Designing a nanobody against a VOC family protein

How does a binder grip a surface that is greasy in one place and acidic in the next? This site, on a VOC family protein from Actinomycetes, sets a methionine, a valine and an alanine beside a glutamate-bearing tail, so a nanobody must accommodate hydrocarbon, charge and exposed backbone together. All structures and binding outcomes here come from computation, and none has been measured.

Target: MIGCLYTVVIDCPVPGELAGFYEKLLSLSRQEDAGDFIVLQNAAGTPVVAFQRVENFRAPRWTDSARPPQMHIDVMVADLNVAEEQVLALGATLLDGSDKPIGYRVYEDPVGHPFCLITPEEA

Starting nanobody: QVQLQESGGGLVQAGGSLRLSCAASGSIRGIFIMGWYRQAPGKQRELVAAIYSNGGTEYANSVKGRFTISRDNAANTVYLQMNSLKPEDTAVYYCNVMAVLPGKRPKAYWGQGTQVTVSS

Predicted structure:
């Protein structure tokens, strides 16, 4: 064993603001740090995702090959329509919807990082 | 295969209470979301409540404050406590479980439905 996963780090211009979006999206709480590195944890106190301030932040462009996104998170939801209304109200932007039975929709968070809302295929 | 066993429906007077339960069985590796949907005649199926693996909950606006969802992870069972029932709550209630079986992608499984009828 080489190591254990601590967290996944998301670069952003203002950790406190972006962490607030993900607190609501994922039902997480922030640890006590309000500085340049904020960790969000689950109810058990386990780190899930963190936000690191970078001074020259440049958002990825979903449809532009010059700065394509390289990573995104998938967020499983009970209902895509209900969840979409909620994420748009939190400041996400819809980038690409799908009308296929395998339900996913692509969004960017308030600073431009991509994420998907997903529901699994029916059995 | 996943099998869902629903119980707890029936006829109740307005203002009354019912508790629905749904137990999932089979070779289940993990359950991400358990929830309740309902469908009244002539209407689309709507989400009533969902509970996530992290304990987070979600409710339709029409049932907030009256309905409570909970789960027993050891028994793979989800419950819906329905208080202060109204005639508008009359519907078939469906259990929904989003789960993964060994070697499979996640799937959504549906119960057969249980009738809830609220008389005025």
């Amino acid at each position: 064993m080489i190591g254990c996963l601590y967290t996944v780090v998301i670069d952003c211009p203002v950790p406190g603001e972006l962490a607030g979006f993900y607190e609501k999206l994922l039902s997480l709480s922030r640890q006590e740090d309000a500085g340049d590195f904020i960790v969000l944890q689950n109810a058990a106190g386990t780190p899930v995702v963190a936000f690191q301030r970078v001074e020259n932040f440049r958002a990825p462009r979903w449809t532009d090959s010059a700065r394509p996104p390289q990573m995104h998170i998938d967020v499983m939801v009970a209902d895509l329509n209900v969840a979409e209304e909620q994420v748009l109200a939190l400041g996400a932007t819809l980038l690409d919807g799908s009308d296929k039975p395998i339900g996913y929709r692509v969004y960017e968070d308030p600073v431009g990082h991509p994420f998907c809302l997903i529901t699994p295929e029916e059995a | 295969q996943v099998q869902l066993q629903e119980s707890g429906g029936g006829l109740v007077q307005a203002g009354g209470s019912l508790r629905l339960s749904c137990a999932a069985s089979g070779s289940i590796r993990g359950i991400f979301i358990m929830g309740w949907y309902r469908q009244a005649p002539g209407k689309q199926r709507e989400l009533v409540a969902a509970i996530y693996s992290n304990g987070g909950t979600e409710y339709a606006n029409s049932v907030k404050g009256r309905f409570t969802i909970s789960r027993d992870n050891a028994a793979n069972t989800v419950y819906l406590q329905m208080n202060s029932l109204k005639p508008e709550d009359t519907a078939v209630y469906y259990c929904n479980v989003m789960a993964v079986l060994p070697g499979k992608r996640p799937k959504a499984y549906w119960g057969q439905g249980t009738q809830v009828t609220v008389s005025s």

Numbering runs sequentially along each chain, without an antibody scheme. Every substitution is made in the nanobody and compared with the working design, the best so far.

Q: The binder's Phe32, in CDR1, packs against the target's Met76. Is binding impaired by F32L?

A: Yes, it is predicted to be impaired, and the complex can no longer be modelled with confidence. Leucine is still hydrophobic, but probably lacks the broad ring face that suits a methionine.

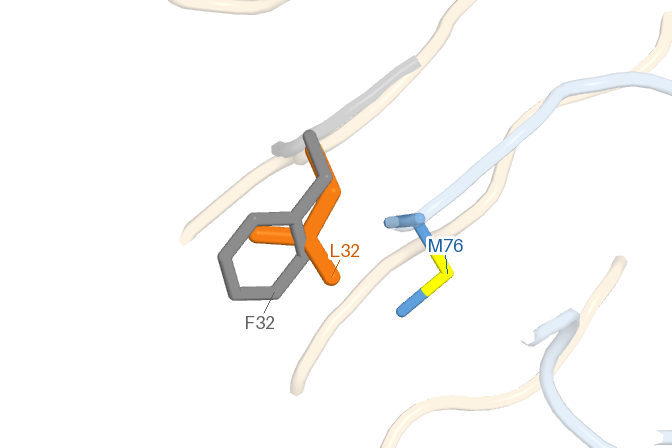
F32L beside the target's Met76, with the old side chain gray, the new one orange and target residues blue. These views use one predicted model apiece and draw its polar contacts as dashes; only those that persist from model to model count as bonds in the text.

Q: Next door, Ile33 lies against the target's Met76, Val77 and Ala78. What's the verdict on I33M?

A: Unfavourable, with weaker predicted binding and no dependable arrangement of the partners. A flexible, unbranched methionine may fill this space less well than the compact isoleucine.

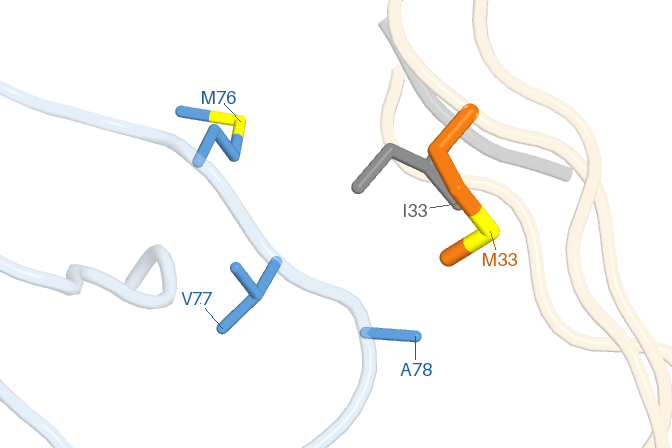
I33M with the target's Met76, Val77 and Ala78.

Q: Ala50, in CDR2, just grazes the target's Ala78. Is binding gained or reduced with A50D?

A: Greatly reduced in the prediction, which offers no reliable complex. Aspartate probably brings both bulk and an unpaired charge into a tight, nonpolar spot.

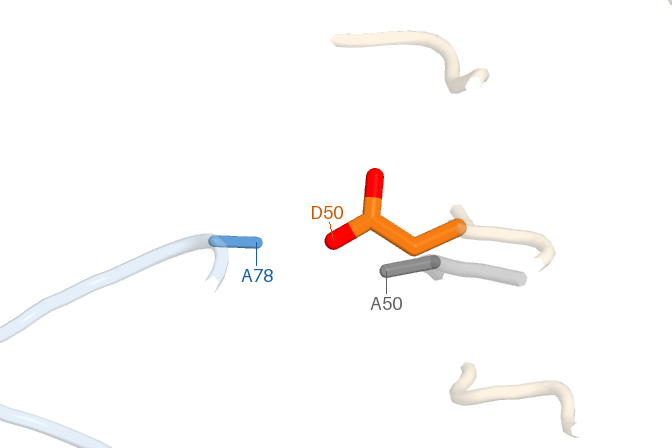
A50D beside the target's Ala78.

Q: Glu58, also in CDR2, brushes the target's Ala78, Val82 and Gln86. Suppose we introduce E58Q: what happens to binding?

A: Predicted binding increases, and Gln58 enters the working design. It makes the same faint contacts, while the binder's Pro106 gains packing against the target's Pro120. Shedding a negative charge may help near an acidic target surface, though the local contacts don't show why.

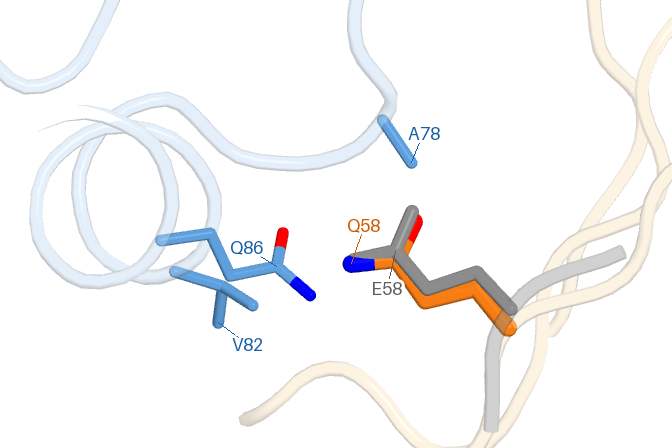
E58Q with the target's Ala78, Val82 and Gln86.

Q: Return to Phe32, resting on the target's Met76. Is it correct to say that the F32Y variant outperforms the working design?

A: No, predicted performance is on par, and phenylalanine stays. Tyrosine packs against Met76 too, suggesting that the ring matters and the added hydroxyl is merely tolerated.

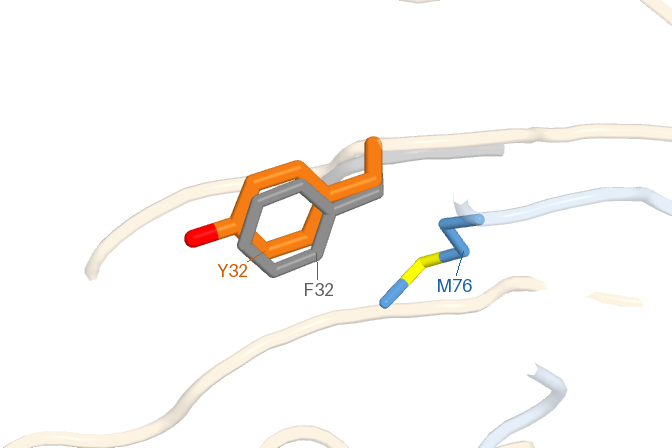
F32Y beside the target's Met76.

Q: Asn54, in CDR2, lightly touches the target's Leu26 and Ser27. Is binding impaired by N54R?

A: Yes, severely, according to the model, which cannot settle on a complex. A long, charged arginine may not fit here, but such faint original contacts leave the cause uncertain.

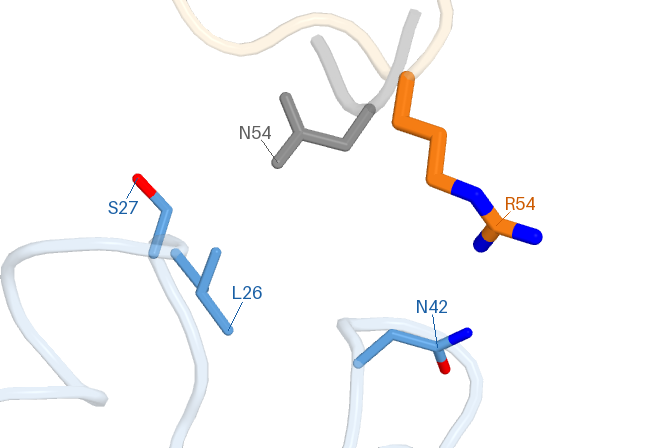
N54R with the target's Leu26, Ser27 and Asn42.

Q: Lys107, in CDR3, packs against the target's Glu121 and Ala123 and forms a salt bridge with Glu121. What's the verdict on K107L?

A: Neutral. Predicted binding is about the same, so lysine remains. Leucine keeps the packing, and the binder's Arg105 takes up a salt bridge with Glu121, perhaps compensating for the missing charge. The binder's Tyr52 also loses its packing against the target's Val77.

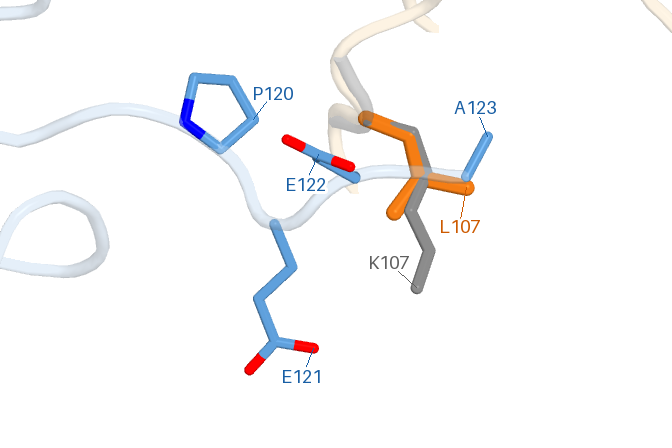
K107L with the target's Pro120, Glu121, Glu122 and Ala123.

Q: Ile33 still spans the target's Met76, Val77 and Ala78. Is binding gained or reduced with I33L?

A: Predicted binding is sharply reduced, and the nanobody's placement becomes uncertain. Leucine has the same atoms as isoleucine but branches farther from the backbone. Taken with the methionine result, this suggests that shape matters beyond greasiness.

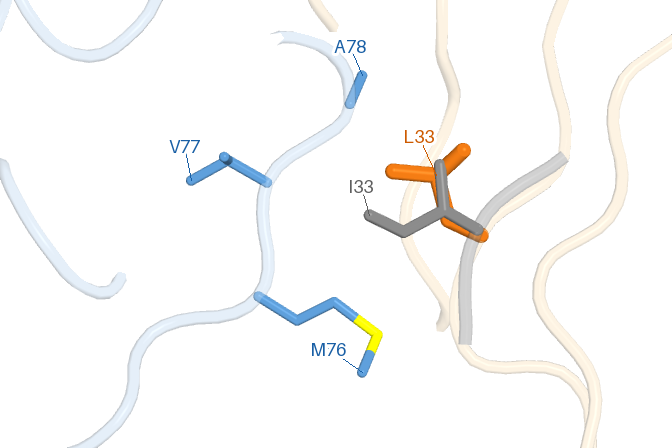
I33L with the target's Met76, Val77 and Ala78.

Q: Ala50 has only its glancing contact with the target's Ala78. If we introduce A50I, what happens to binding?

A: Computed binding decreases steeply, with no trustworthy complex to inspect. Since a hydrophobic replacement fares badly just as a charged one does, lack of room is the likely common cause.

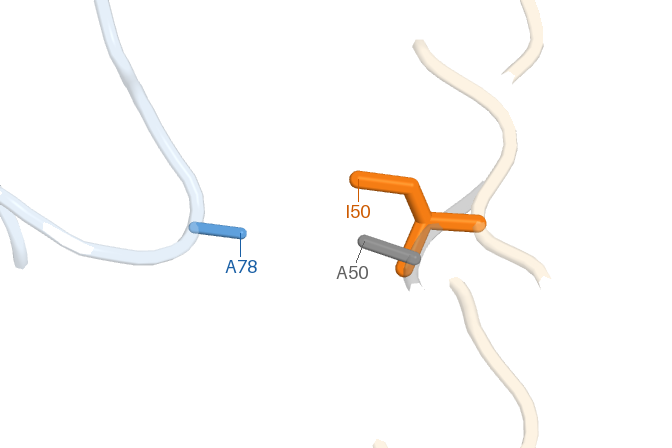
A50I beside the target's Ala78.

Q: Pro106, in CDR3, sits against the target's Met76 and Pro120. Does the P106A variant outperform the working design?

A: It does, by a large predicted margin, and we carry Ala106 forward. Yet alanine only skims the target's Met76, Pro120 and Glu121, and the binder's Tyr52 loses its packing against Val77. These contacts don't explain the gain. Perhaps removing proline's backbone constraint lets the loop settle more comfortably.

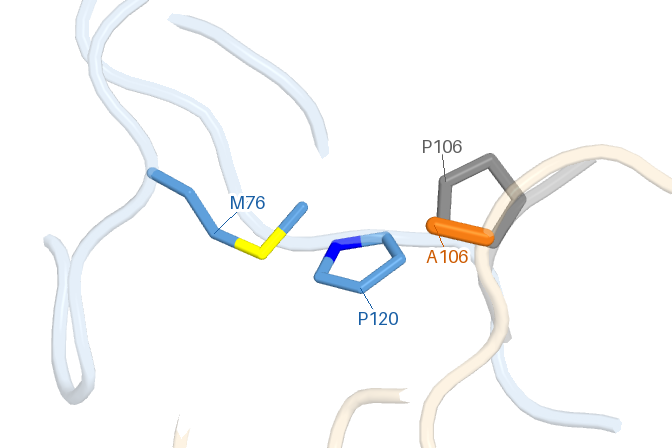
P106A with the target's Met76 and Pro120.

Q: The backbone of Ala108, in CDR3, hydrogen-bonds to the backbone of the target's Glu121 and Ala123. Is binding impaired by A108N?

A: Yes, in the model it is. Asparagine keeps those bonds, hydrogen-bonds to the target's Pro120 backbone, and packs against Pro120 and Glu122. The binder's Ala106 gains packing on Pro120 as well, but its Trp110 loses packing on Glu122. The larger side chain may be nudging the tail out of a better fit, so added contacts need not mean progress.

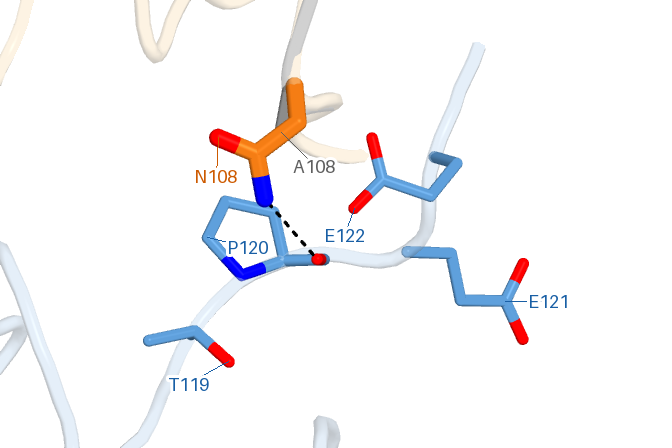
A108N with the target's Thr119, Pro120, Glu121 and Glu122.

Q: Ala50 still grazes the target's Ala78, now with Gln58 and Ala106 in the binder. What's the verdict on A50D in this setting?

A: Strongly unfavourable, with much weaker predicted binding and again no credible complex. The changes elsewhere apparently make no room for aspartate.

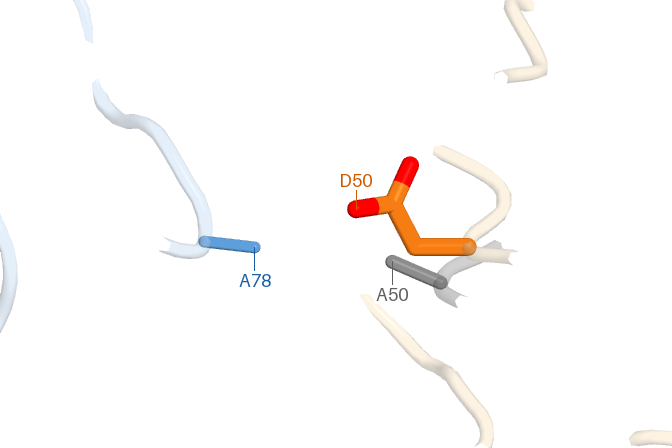
A50D in the updated working design, beside the target's Ala78.

Q: Phe32 continues to cover the target's Met76. Is binding gained or reduced with F32R?

A: Heavily reduced, the model says. Arginine still packs against Met76, and the binder's Ala106 gains packing on the target's Pro120. Keeping a contact is evidently not enough: of the residues tried here, only tyrosine matches phenylalanine, which points to a preference for an aromatic ring.

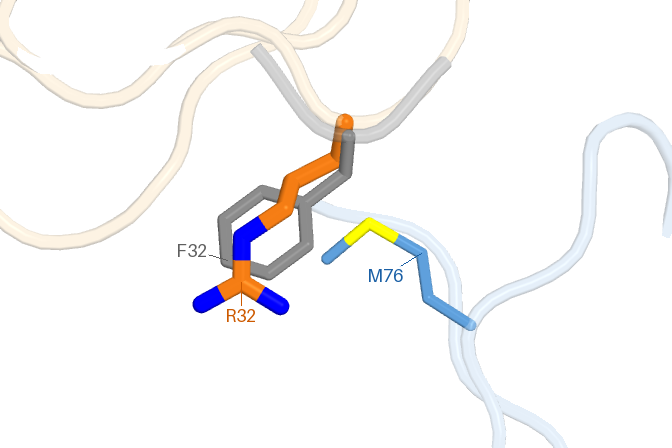
F32R beside the target's Met76.

Q: Ala108 pairs through its backbone with the target's Glu121 and Ala123. What happens to binding if we introduce A108F?

A: Predicted binding falls a long way, and no confident arrangement emerges. A phenyl ring probably crowds the tail and prevents the backbones from meeting.

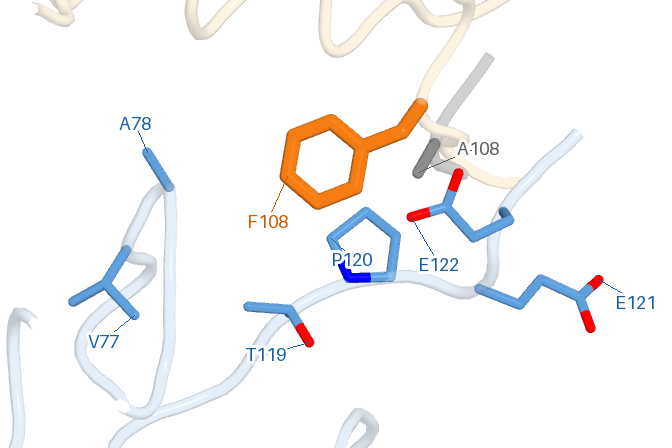
A108F with the target's Val77, Ala78 and Thr119 through Glu122.

Q: Take the same Ala108, with the same backbone bonds. Would we be correct to say that A108W outperforms the working design?

A: No, it is predicted to underperform badly, and the docking is again unresolved. Asparagine costs something and both aromatics cost much more, as we would expect if space is limited.

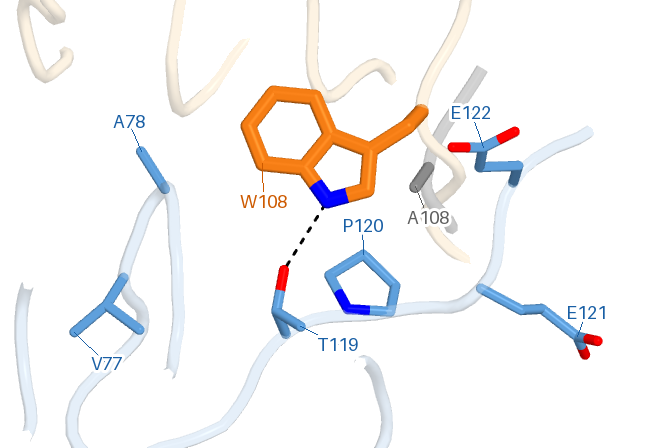
A108W with the target's Val77, Ala78 and Thr119 through Glu122.

Q: Val100, in CDR3, makes no consistent contact with the target. Is binding impaired by V100N?

A: Not at all; predicted binding is enhanced, and Asn100 joins the working design. It has no lasting contact either, but the binder's Ala106 now packs against the target's Pro120. An indirect effect on loop shape is plausible, although that contact also appears in poorer variants and cannot alone explain the gain.

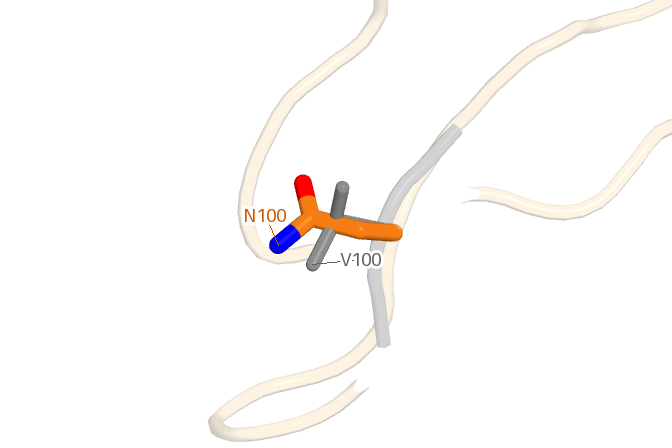
V100N, with no target residue near enough to be drawn.

Q: Tyr109, in CDR3, leans on the target's Ala123. What's the verdict on Y109L?

A: Unfavourable, as computed binding weakens. Leucine still packs against Ala123, so the contacts don't account for the loss. The flat ring may support the end of the tail better.

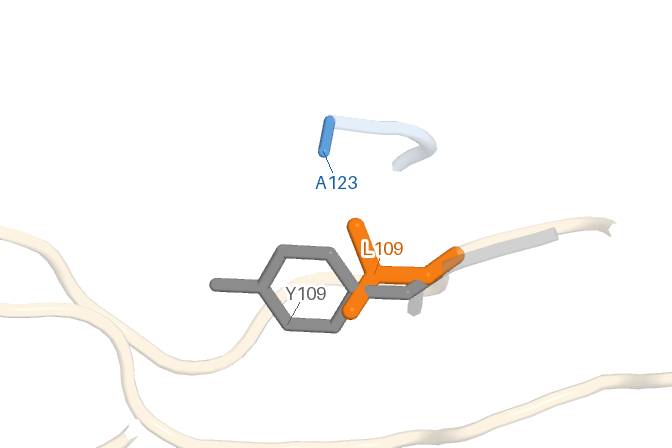
Y109L beside the target's Ala123.

Q: Lys107 now packs against the target's Glu121 and Ala123 without its earlier salt bridge. Is binding gained or reduced with K107R?

A: Neither; the prediction is essentially unchanged, and lysine stays. Arginine makes the same packing contacts. With leucine also tolerated earlier, this position seems to contribute through its hydrocarbon portion more than its charge.

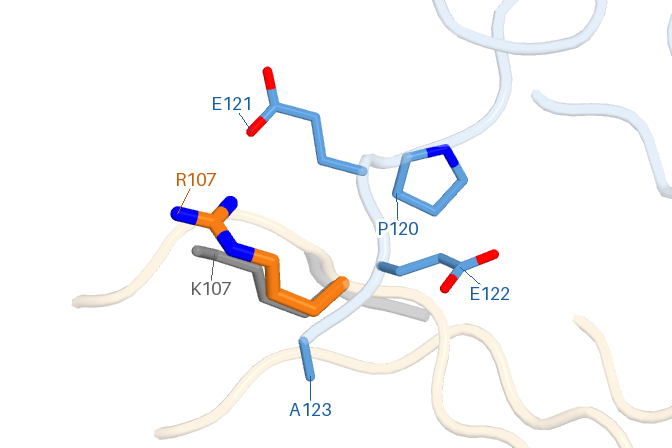
K107R with the target's Pro120, Glu121, Glu122 and Ala123.

The best design overall carries E58Q, P106A and V100N. Its predicted binding is far better than that of the starting nanobody, and its interface is modelled with confidence.

Final nanobody: QVQLQESGGGLVQAGGSLRLSCAASGSIRGIFIMGWYRQAPGKQRELVAAIYSNGGTQYANSVKGRFTISRDNAANTVYLQMNSLKPEDTAVYYCNVMANLPGKRAKAYWGQGTQVTVSS

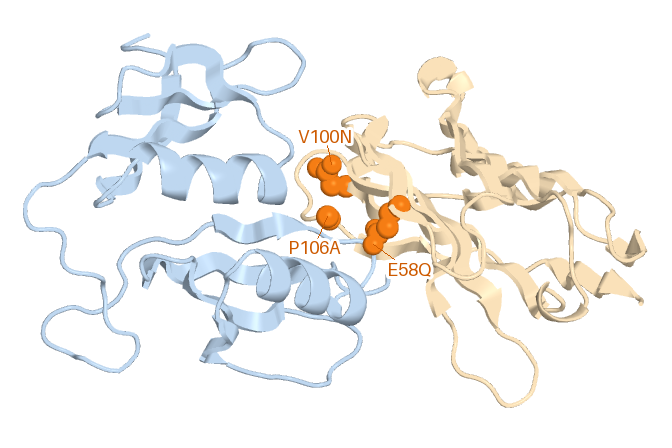
The whole final complex, with the target pale blue, the binder pale orange and side chains that differ from the start as orange spheres.

So what does this target want from a binder? Over its Met76, Val77 and Ala78, the predictions favor an aromatic ring at binder position 32, isoleucine at 33 and a small alanine at 50. The binder's Leu47, Tyr52 and Met98 add packing, and Tyr37 and Tyr52 hydrogen-bond to the target's Ala78 backbone, though none of these is tested by substitution.

Along the target's tail, from Pro120 to Ala123, the predictions favor alanine at binder position 108 for backbone pairing, tyrosine at 109, and alanine over proline at 106. Position 107 accepts lysine, arginine or leucine, while the binder's Arg105 pairs with Glu121 and its Trp110 packs against Glu122. Away from the close contacts, neutral amides are favored at 58 and 100.

The predictions argue against added bulk at 50 or 108, arginine at 32 or 54, leucine in place of the rings at 32 and 109, and even similar-sized replacements for Ile33.